# A nanobody interface with a Prevent-host-death family protein

The starting design was a nanobody (VHH) set against several helices and a connecting loop of its target, a Prevent-host-death family protein. All structures and outcomes described here were computed, and none was measured.

Target sequence: MTAQRPESLTEPLIPMPVLTPEALRTAVASLTPSRVPAFVQDLVEATTSAQQTQSLAPLRMFVHTWGVFVAIQRRPSRAARLRHLEDVVSAGAEDPTNAIAEIRKIHAEAEAEAGL

Starting nanobody: QVQLVESGGGLVQAGGSLRLSCAASGFTSSFEIIAWFRRAPGKEREFVAAINLKSGRTYYADSVKGRFTISRDHAKNTVSLQMNSLRPEDTAVYYCAAYELVRVAGLLPVKNEYWGQGTRVTVSA

Predicted structure:
Amino acid sequence: MTAQRPESLTEPLIPMPVLTPEALRTAVASLTPSRVPAFVQDLVEATTSAQQTQSLAPLRMFVHTWGVFVAIQRRPSRAARLRHLEDVVSAGAEDPTNAIAEIRKIHAEAEAEAGL
Amino acid sequence: QVQLVESGGGLVQAGGSLRLSCAASGFTSSFEIIAWFRRAPGKEREFVAAINLKSGRTYYADSVKGRFTISRDHAKNTVSLQMNSLRPEDTAVYYCAAYELVRVAGLLPVKNEYWGQGTRVTVSA
Repeated sequence: MTAQRPESLTEPLIPMPVLTPEALRTAVASLTPSRVPAFVQDLVEATTSAQQTQSLAPLRMFVHTWGVFVAIQRRPSRAARLRHLEDVVSAGAEDPTNAIAEIRKIHAEAEAEAGL
Repeated sequence: QVQLVESGGGLVQAGGSLRLSCAASGFTSSFEIIAWFRRAPGKEREFVAAINLKSGRTYYADSVKGRFTISRDHAKNTVSLQMNSLRPEDTAVYYCAAYELVRVAGLLPVKNEYWGQGTRVTVSA
């Protein structure tokens, strides 16, 4: 019997979706279903703001935010590393300035993967 | 516009003490980390100490542990570096840095990073 283990090469879990609210919601539901309520709330706020201001800027901001989120979460090892670094900044025993530098690097990589 | 201003530098003999201060003007209250760095002439900048403003936890480079203390004055919105048992190798320009992290979609990105102009510390033998 061959044990099926996740390979380190099974990331990313999904391809990077197109940056539409519909595709992002599907990705969030697949990757982190518990975050769907926050996604929906943010979408409602962005669409309300876009209507009130007659501008797509709130929707572009929403797409940027959740696009970066999906780019990070679709790679579980990077998502776990990021969570650890955030914990170091908050209460860890390590030099927080090194953790901050790596947080910035992870976010920059995620933005690049999302085409942002 | 946010600016950080260091003060308290000067000339001191080995074994002496100095207290540096880092004050912010212009201002946002959302900083999470304040850190001190130093740069000796002709050398790379190095980490000295940091404080997390929300938890109060402090961190020190090994070269300064037991001699330097970082602390916060809530009333004056300043961070200080008490430097005791100073040695000639502590001679450097000391910089404070402030890091602003803001929660977005459950993540904690670095929103801003600010640096002061530096204050000179000279420790004579």

Residues are numbered sequentially along each chain, not by an antibody scheme. The binder's third complementarity-determining region (CDR3) lay across the target helices. There, binder V104, A105 and L107 met target T65, W66 and F69, respectively, while binder Y99, L101 and V110 gathered around target I100. Binder E113 formed a salt bridge with target R104.

CDR2 faced the target loop from A91 to D95. Nearby, CDR1 residue I33 rested on target V89, P96 and I100, and the binder's framework residues F37 and F47 covered target T97. Each mutant was compared with the template, meaning the best design up to that point.

## CDR3 and the target helices

In silico, the affinity of the Y99V/G106Q/V110I mutant declined sharply relative to the template. Binder Y99 had lain against target T97 and I100, binder V110 against target I100, I103 and R104, and binder G106 had grazed target R35 and E86. The mutant could not be placed reliably, so its contacts were unknown. Removing an aromatic ring while enlarging two other residues may have spoiled the fit of CDR3, but no single mutation could be blamed.

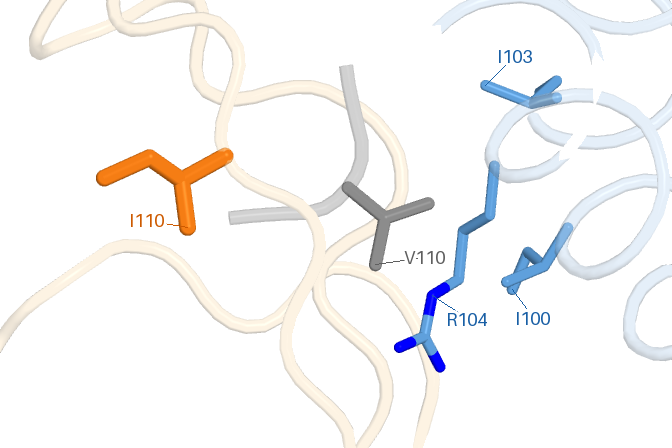
V110I is overlaid on the earlier pose, with the old side chain gray, the new one orange, and target I100, I103 and R104 blue. The close-ups each come from a single predicted structure, whose polar contacts are dashed; a bond that most other predictions lack is treated as absent in the text.

With L101F, G106N and L108H, affinity for the target was predicted to decrease greatly. In the template, binder L101 touched target I100, and binder L108 leaned on target E86 and hydrogen-bonded to it through the backbone. No dependable binding mode emerged. Both leucines had become rigid rings, and the loss of glycine may also have restricted the loop's shape.

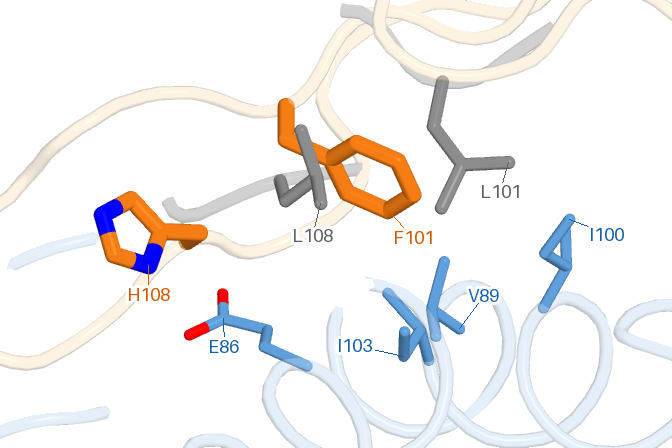
Binder mutations L108H and L101F are shown with target E86, V89, I100 and I103.

The modelled grip of the A105H/V110W mutant loosened greatly. Binder A105 had nestled against target W66, with a backbone hydrogen bond to target R35, while binder V110 sat on the helix bearing target I100. The mutant's position was uncertain. Two large rings plausibly needed more room than these sites offered.

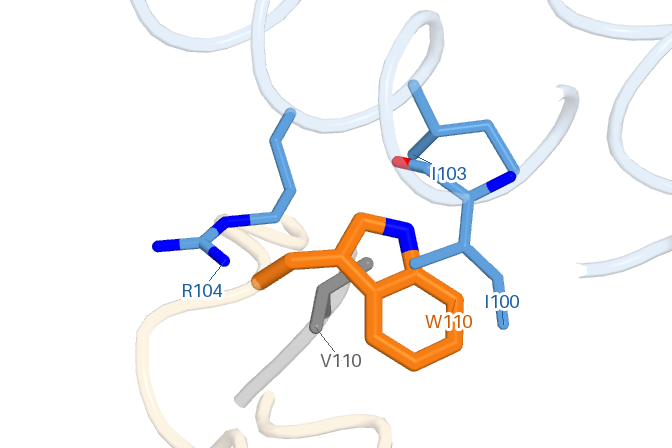
V110W is overlaid on the earlier pose beside target I100, I103 and R104.

As for A105M with L108H, the binder was predicted to end up binding far worse. The original alanine and leucine had contacted target W66 and E86, respectively, and no trustworthy pose showed what replaced those contacts. The length of methionine, the polarity of histidine or both could have been responsible.

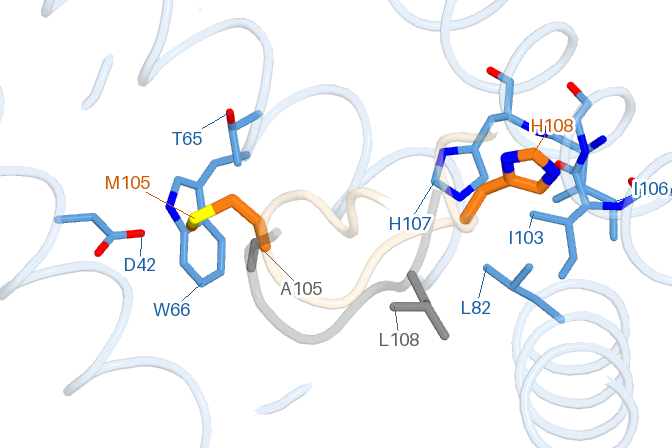
A105M and L108H are overlaid on the earlier pose among target residues including T65, W66, L82, I103 and H107.

## CDR1, CDR2 and the target loop, with accompanying CDR3 mutations

In the A35T/R57Y/A105I mutant, the binder's computed hold was much weaker. Binder A35 in CDR1 had only brushed target T97, and binder R57 in CDR2 had rested on target A91. This mutant also lacked a reliable pose. Every larger residue tried at binder position 105 thus accompanied a large loss, suggesting limited space beside target W66, although none was tested alone.

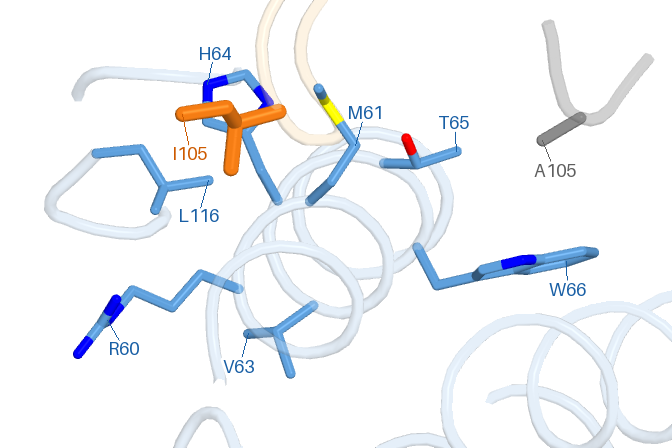
A105I is overlaid on the earlier pose near target residues including H64, T65 and W66.

The binder was next altered by E32S, Y59E and P109S. Its predicted grip stayed about as it was, and the template was retained. Binder S32 lost the glutamate's marginal contact with target V89 and S90, while binder S109, like the proline, touched target H107. Binder E59 still lay along target G92, A93 and E94, but lacked the tyrosine's hydrogen bond to the G92 backbone and its contact with target P96.

Elsewhere, binder R103 gained a salt bridge with target E86, and binder A105 and L107 reached target F69 and I72, respectively. Binder F47 left target T97, and binder L107 left target H107. These gains and losses may have offset each other.

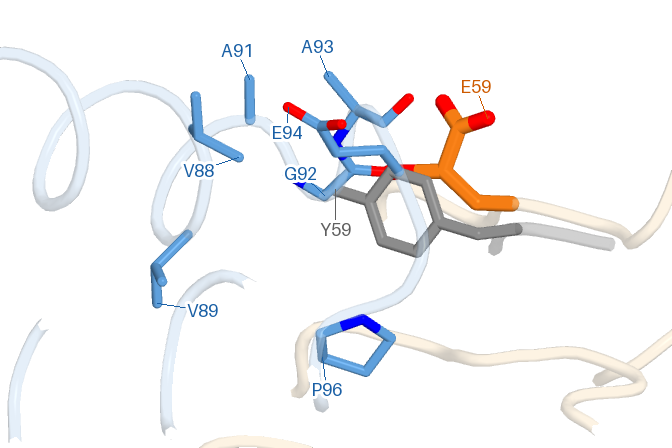
Y59E is shown with target residues including G92, A93, E94 and P96.

In silico, the affinity of the I34M/S55T mutant improved over the template. Binder position 34 in CDR1 had no consistent target contact before or after, and binder T55 in CDR2 skimmed target S90 just as serine had. The contacts did not explain the gain, though a change in the binder's internal packing or loop shape was possible. Both mutations were carried forward in the new template.

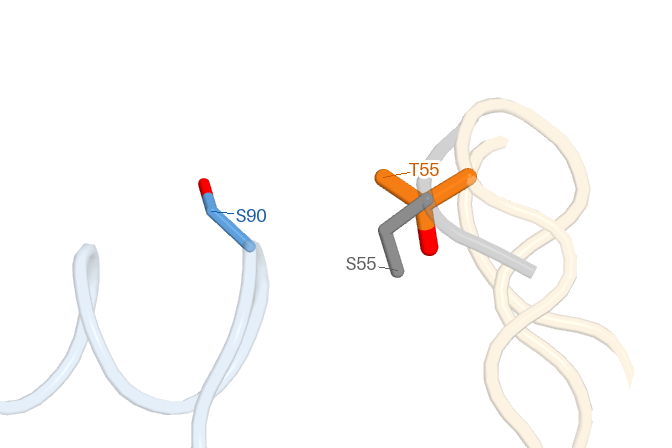
S55T is shown beside target S90.

With Y59T alone, affinity was expected to decrease steeply. Threonine kept the hydrogen bond to the target G92 backbone and the contact with target E94, but no longer reached target A93 or P96. Binder F47 also shifted from target T97 to P96. The hydrogen bond was apparently insufficient without the surface coverage that tyrosine had provided.

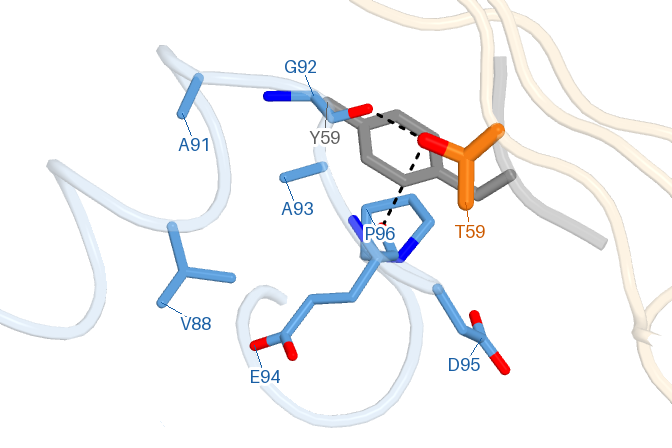
Y59T is shown with target V88 and the target stretch from A91 to P96.

The predicted grip of the F31I mutant loosened considerably. Neither side chain at this CDR1 position made lasting contact with the target, yet binder L101 lost its contact with target I100. The phenylalanine may have supported the binding loops from within the nanobody, though the contacts could not establish this.

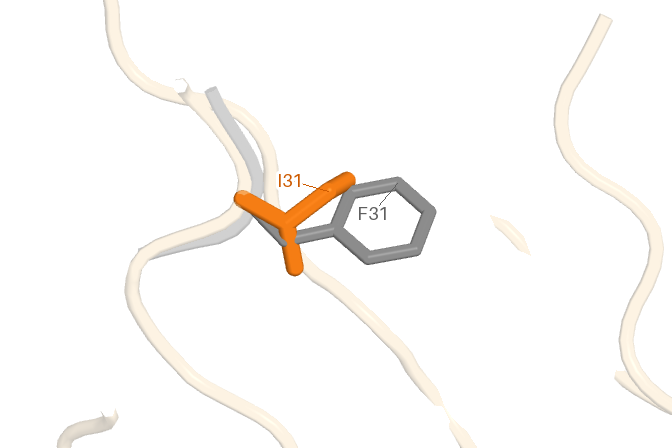
F31I is shown with no target residue close enough to be drawn.

As for N52E, Y59S and V104L together, the modelled binder ended up binding far worse. Binder N52 and Y59 had hydrogen-bonded to the backbone of target V89 and G92, and binder V104 had touched target T65. The mutant's contacts could not be assigned with confidence. Unlike asparagine, a charged glutamate cannot donate a hydrogen bond to a backbone carbonyl, which was one possible cost among several.

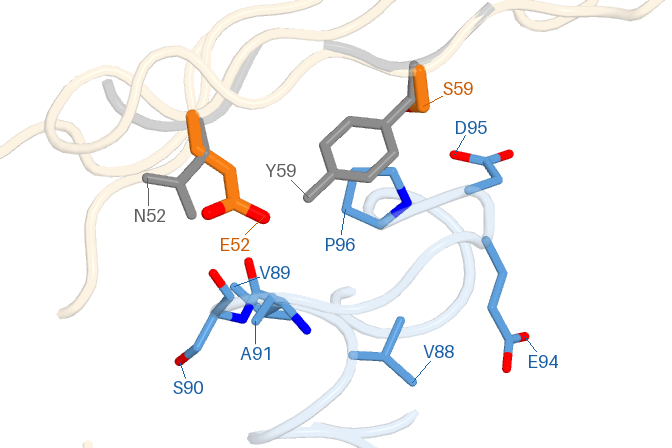
Y59S and N52E are overlaid on the earlier pose near target residues including V89, E94 and P96.

In the I33T/R57N/L108I mutant, the predicted hold on the target was far weaker. Binder I33 had covered the nonpolar patch of target V89, P96 and I100, while binder R57 and L108 had met target A91 and E86. No well-defined complex was obtained. A hydroxyl on that patch may have been unfavorable, but its effect could not be separated from the shortening at binder position 57 or the altered branching at 108.

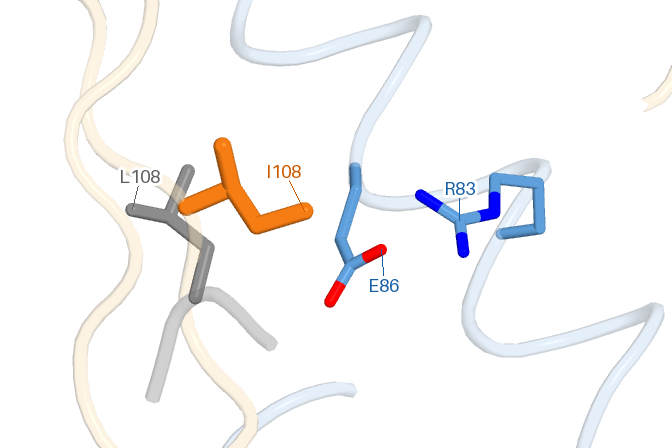
L108I is shown with target R83 and E86.

The binder was then altered by Y59Q, which greatly loosened its computed grip. Glutamine preserved the contacts with target A93, E94 and P96, but hydrogen-bonded to the backbone of target E94 instead of G92. Binder L101 also parted from target I100. A flexible amide may have fitted this surface less snugly than a flat ring, even while touching the same residues.

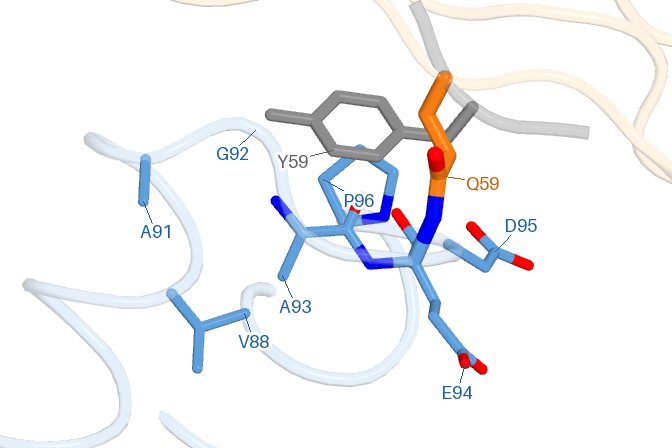
Y59Q is shown with target residues including G92, A93, E94 and P96.

In silico, the affinity of the Y59L/V104T/G106Y mutant fell far below that of the template. Leucine could not reproduce the tyrosine's hydrogen bond to target G92, threonine added polarity where valine had met target T65, and tyrosine added bulk where glycine had lain near target R35 and E86. Without a credible pose, the cause remained open. Every replacement of binder G106 had accompanied a large loss, always alongside other mutations.

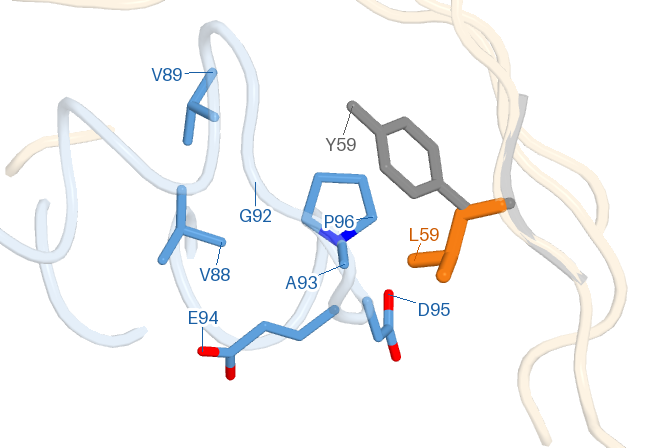
Y59L is overlaid on the earlier pose near target residues including G92, E94 and P96.

## CDR2 and CDR3 around target F69, E86, A91 and H107

With R57K, L107F and P109R, affinity was predicted to increase. Binder K57 only grazed target S90 and A91, where arginine had rested on A91. Binder F107 kept the leucine's contact with target F69, left target H107, and reached target I72, Q73 and L82. Binder R109 stayed against target H107, as proline had.

Binder R103 also gained a salt bridge with target E86, and binder A105 and L108 added contacts with target F69 and V89. Binder L101 and V110 lost target I100 and I103, respectively. CDR3 seemed to have settled more favorably, although this mutant alone could not show which mutation was responsible. All three entered the new template.

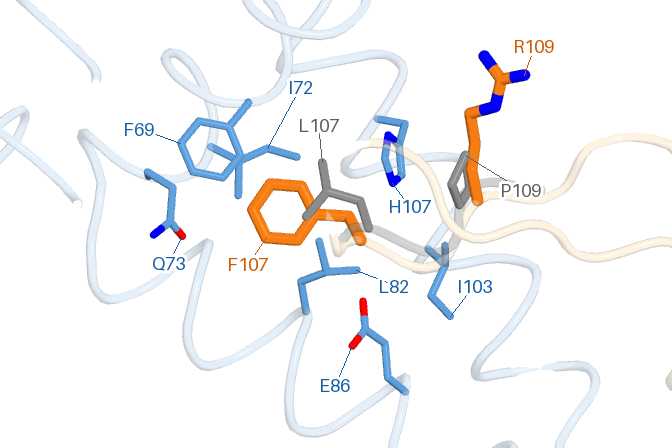
L107F and P109R are shown with target residues including F69, I72, Q73, L82 and H107.

The modelled grip of the R109A mutant neither tightened nor loosened appreciably. Alanine touched target H107 as arginine had, so a long, positively charged side chain appeared unnecessary there. The template kept R109.

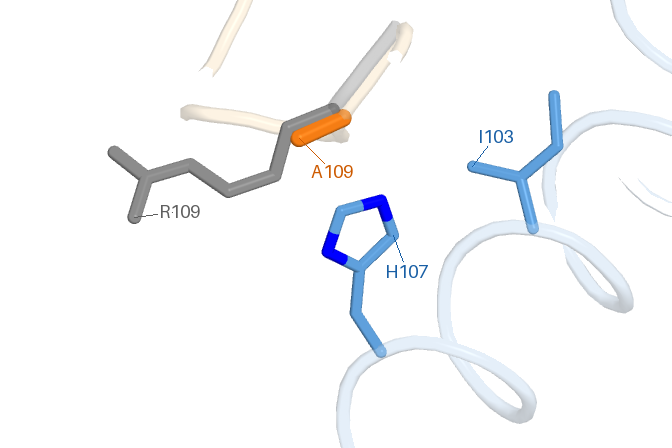
R109A is shown beside target I103 and H107.

As for Y59N, the binder was predicted to end up binding worse. In this template, the tyrosine lay against target G92 and P96. Asparagine touched target G92 and E94 and hydrogen-bonded to the backbone of both, but lost target P96. Polar groups must shed water to form such bonds, which may explain why they did not compensate for the missing ring.

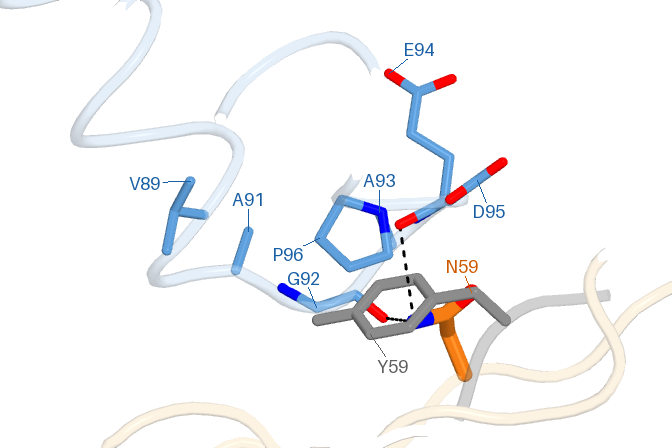
Y59N is shown with target V89 and the target stretch from A91 to P96.

In the L108H mutant, the binder's computed hold was much weaker. Its backbone hydrogen bonds to target E86 and H107 survived, as did its packing against E86. However, the contact with target V89 disappeared, along with the salt bridge from binder R103 to target E86. Tested alone, this mutation pointed to a need for leucine's nonpolar side chain, and it may have contributed to the earlier losses in mutants carrying L108H.

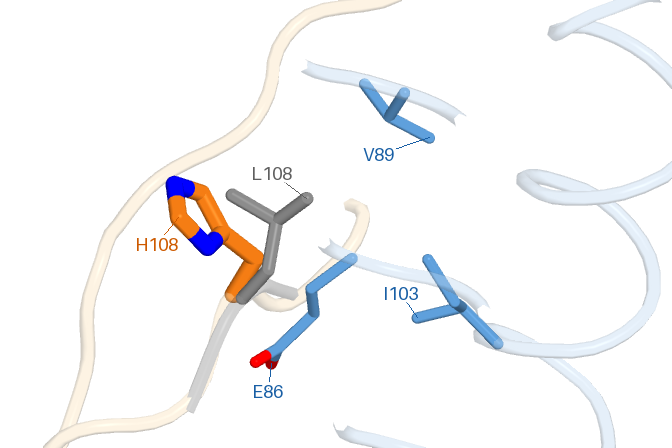
L108H is shown with target E86, V89 and I103.

The binder was altered by F107L, which tightened its predicted grip. The restored leucine kept the contacts with target F69, I72 and L82 and gave up only target Q73. A smaller aliphatic side chain seemed to suit this hydrophobic patch better than a ring, and the mutant became the template. The earlier gain therefore probably came from R57K, P109R or both. The neutral R109A result pointed tentatively to R57K, which was never tested alone.

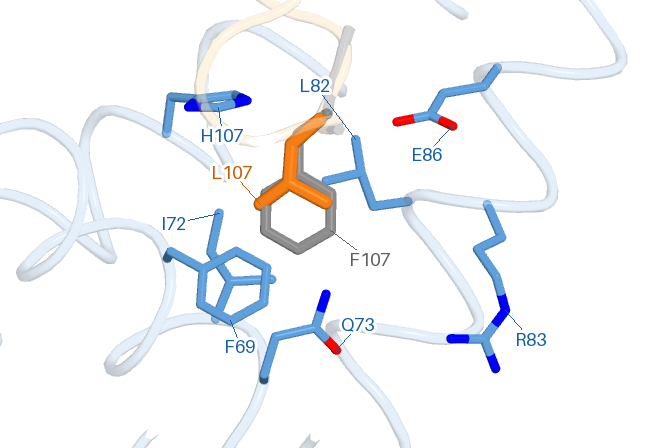
F107L is shown with target residues including F69, I72, Q73 and L82.

## The interface as a whole

The best design overall carried I34M, S55T, R57K and P109R. It was predicted to bind far better than the starting design, and its interface was modelled with confidence.

Final nanobody: QVQLVESGGGLVQAGGSLRLSCAASGFTSSFEIMAWFRRAPGKEREFVAAINLKTGKTYYADSVKGRFTISRDHAKNTVSLQMNSLRPEDTAVYYCAAYELVRVAGLLRVKNEYWGQGTRVTVSA

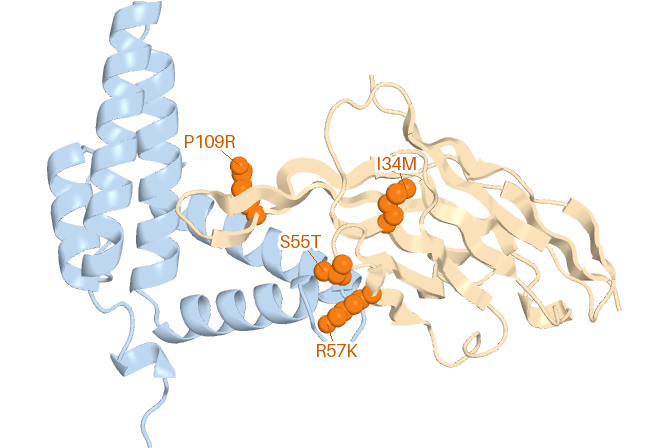
The final complex is shown with the target pale blue, the binder pale orange, and side chains that differ from the start as orange spheres.

Along the target helices, the predictions favored a CDR3 with nonpolar side chains of modest size. The clearest evidence was for binder L107 against target F69, I72 and L82, and binder L108 against target E86 and V89. Combined mutations suggested, less firmly, keeping binder A105 and G106 small and V110 compact. The final model also retained binder I33 and Y99 at target I100, and binder F37 and F47 at target T97. Salt bridges joined binder R103, R109 and E113 to target E86, E111 and R104, respectively, although alanine had been tolerated at binder position 109 in the preceding template.

At the target loop, the predictions favored tyrosine at binder position 59, lying across target A93, E94 and P96. Binder N52 and K57 accompanied it, hydrogen-bonding to the backbone of target V89 and A91. Residues with little or no target contact also mattered: binder F31 was preferred to isoleucine, and M34 and T55 were favored as a pair.

The predictions argued against histidine at binder position 108 and, with less certainty, added bulk at 105, 106 and 110. They also disfavored trading the Y59 ring for a smaller polar side chain, even one that made hydrogen bonds. Glutamate was the only replacement tolerated there, and it was tested only alongside two other mutations.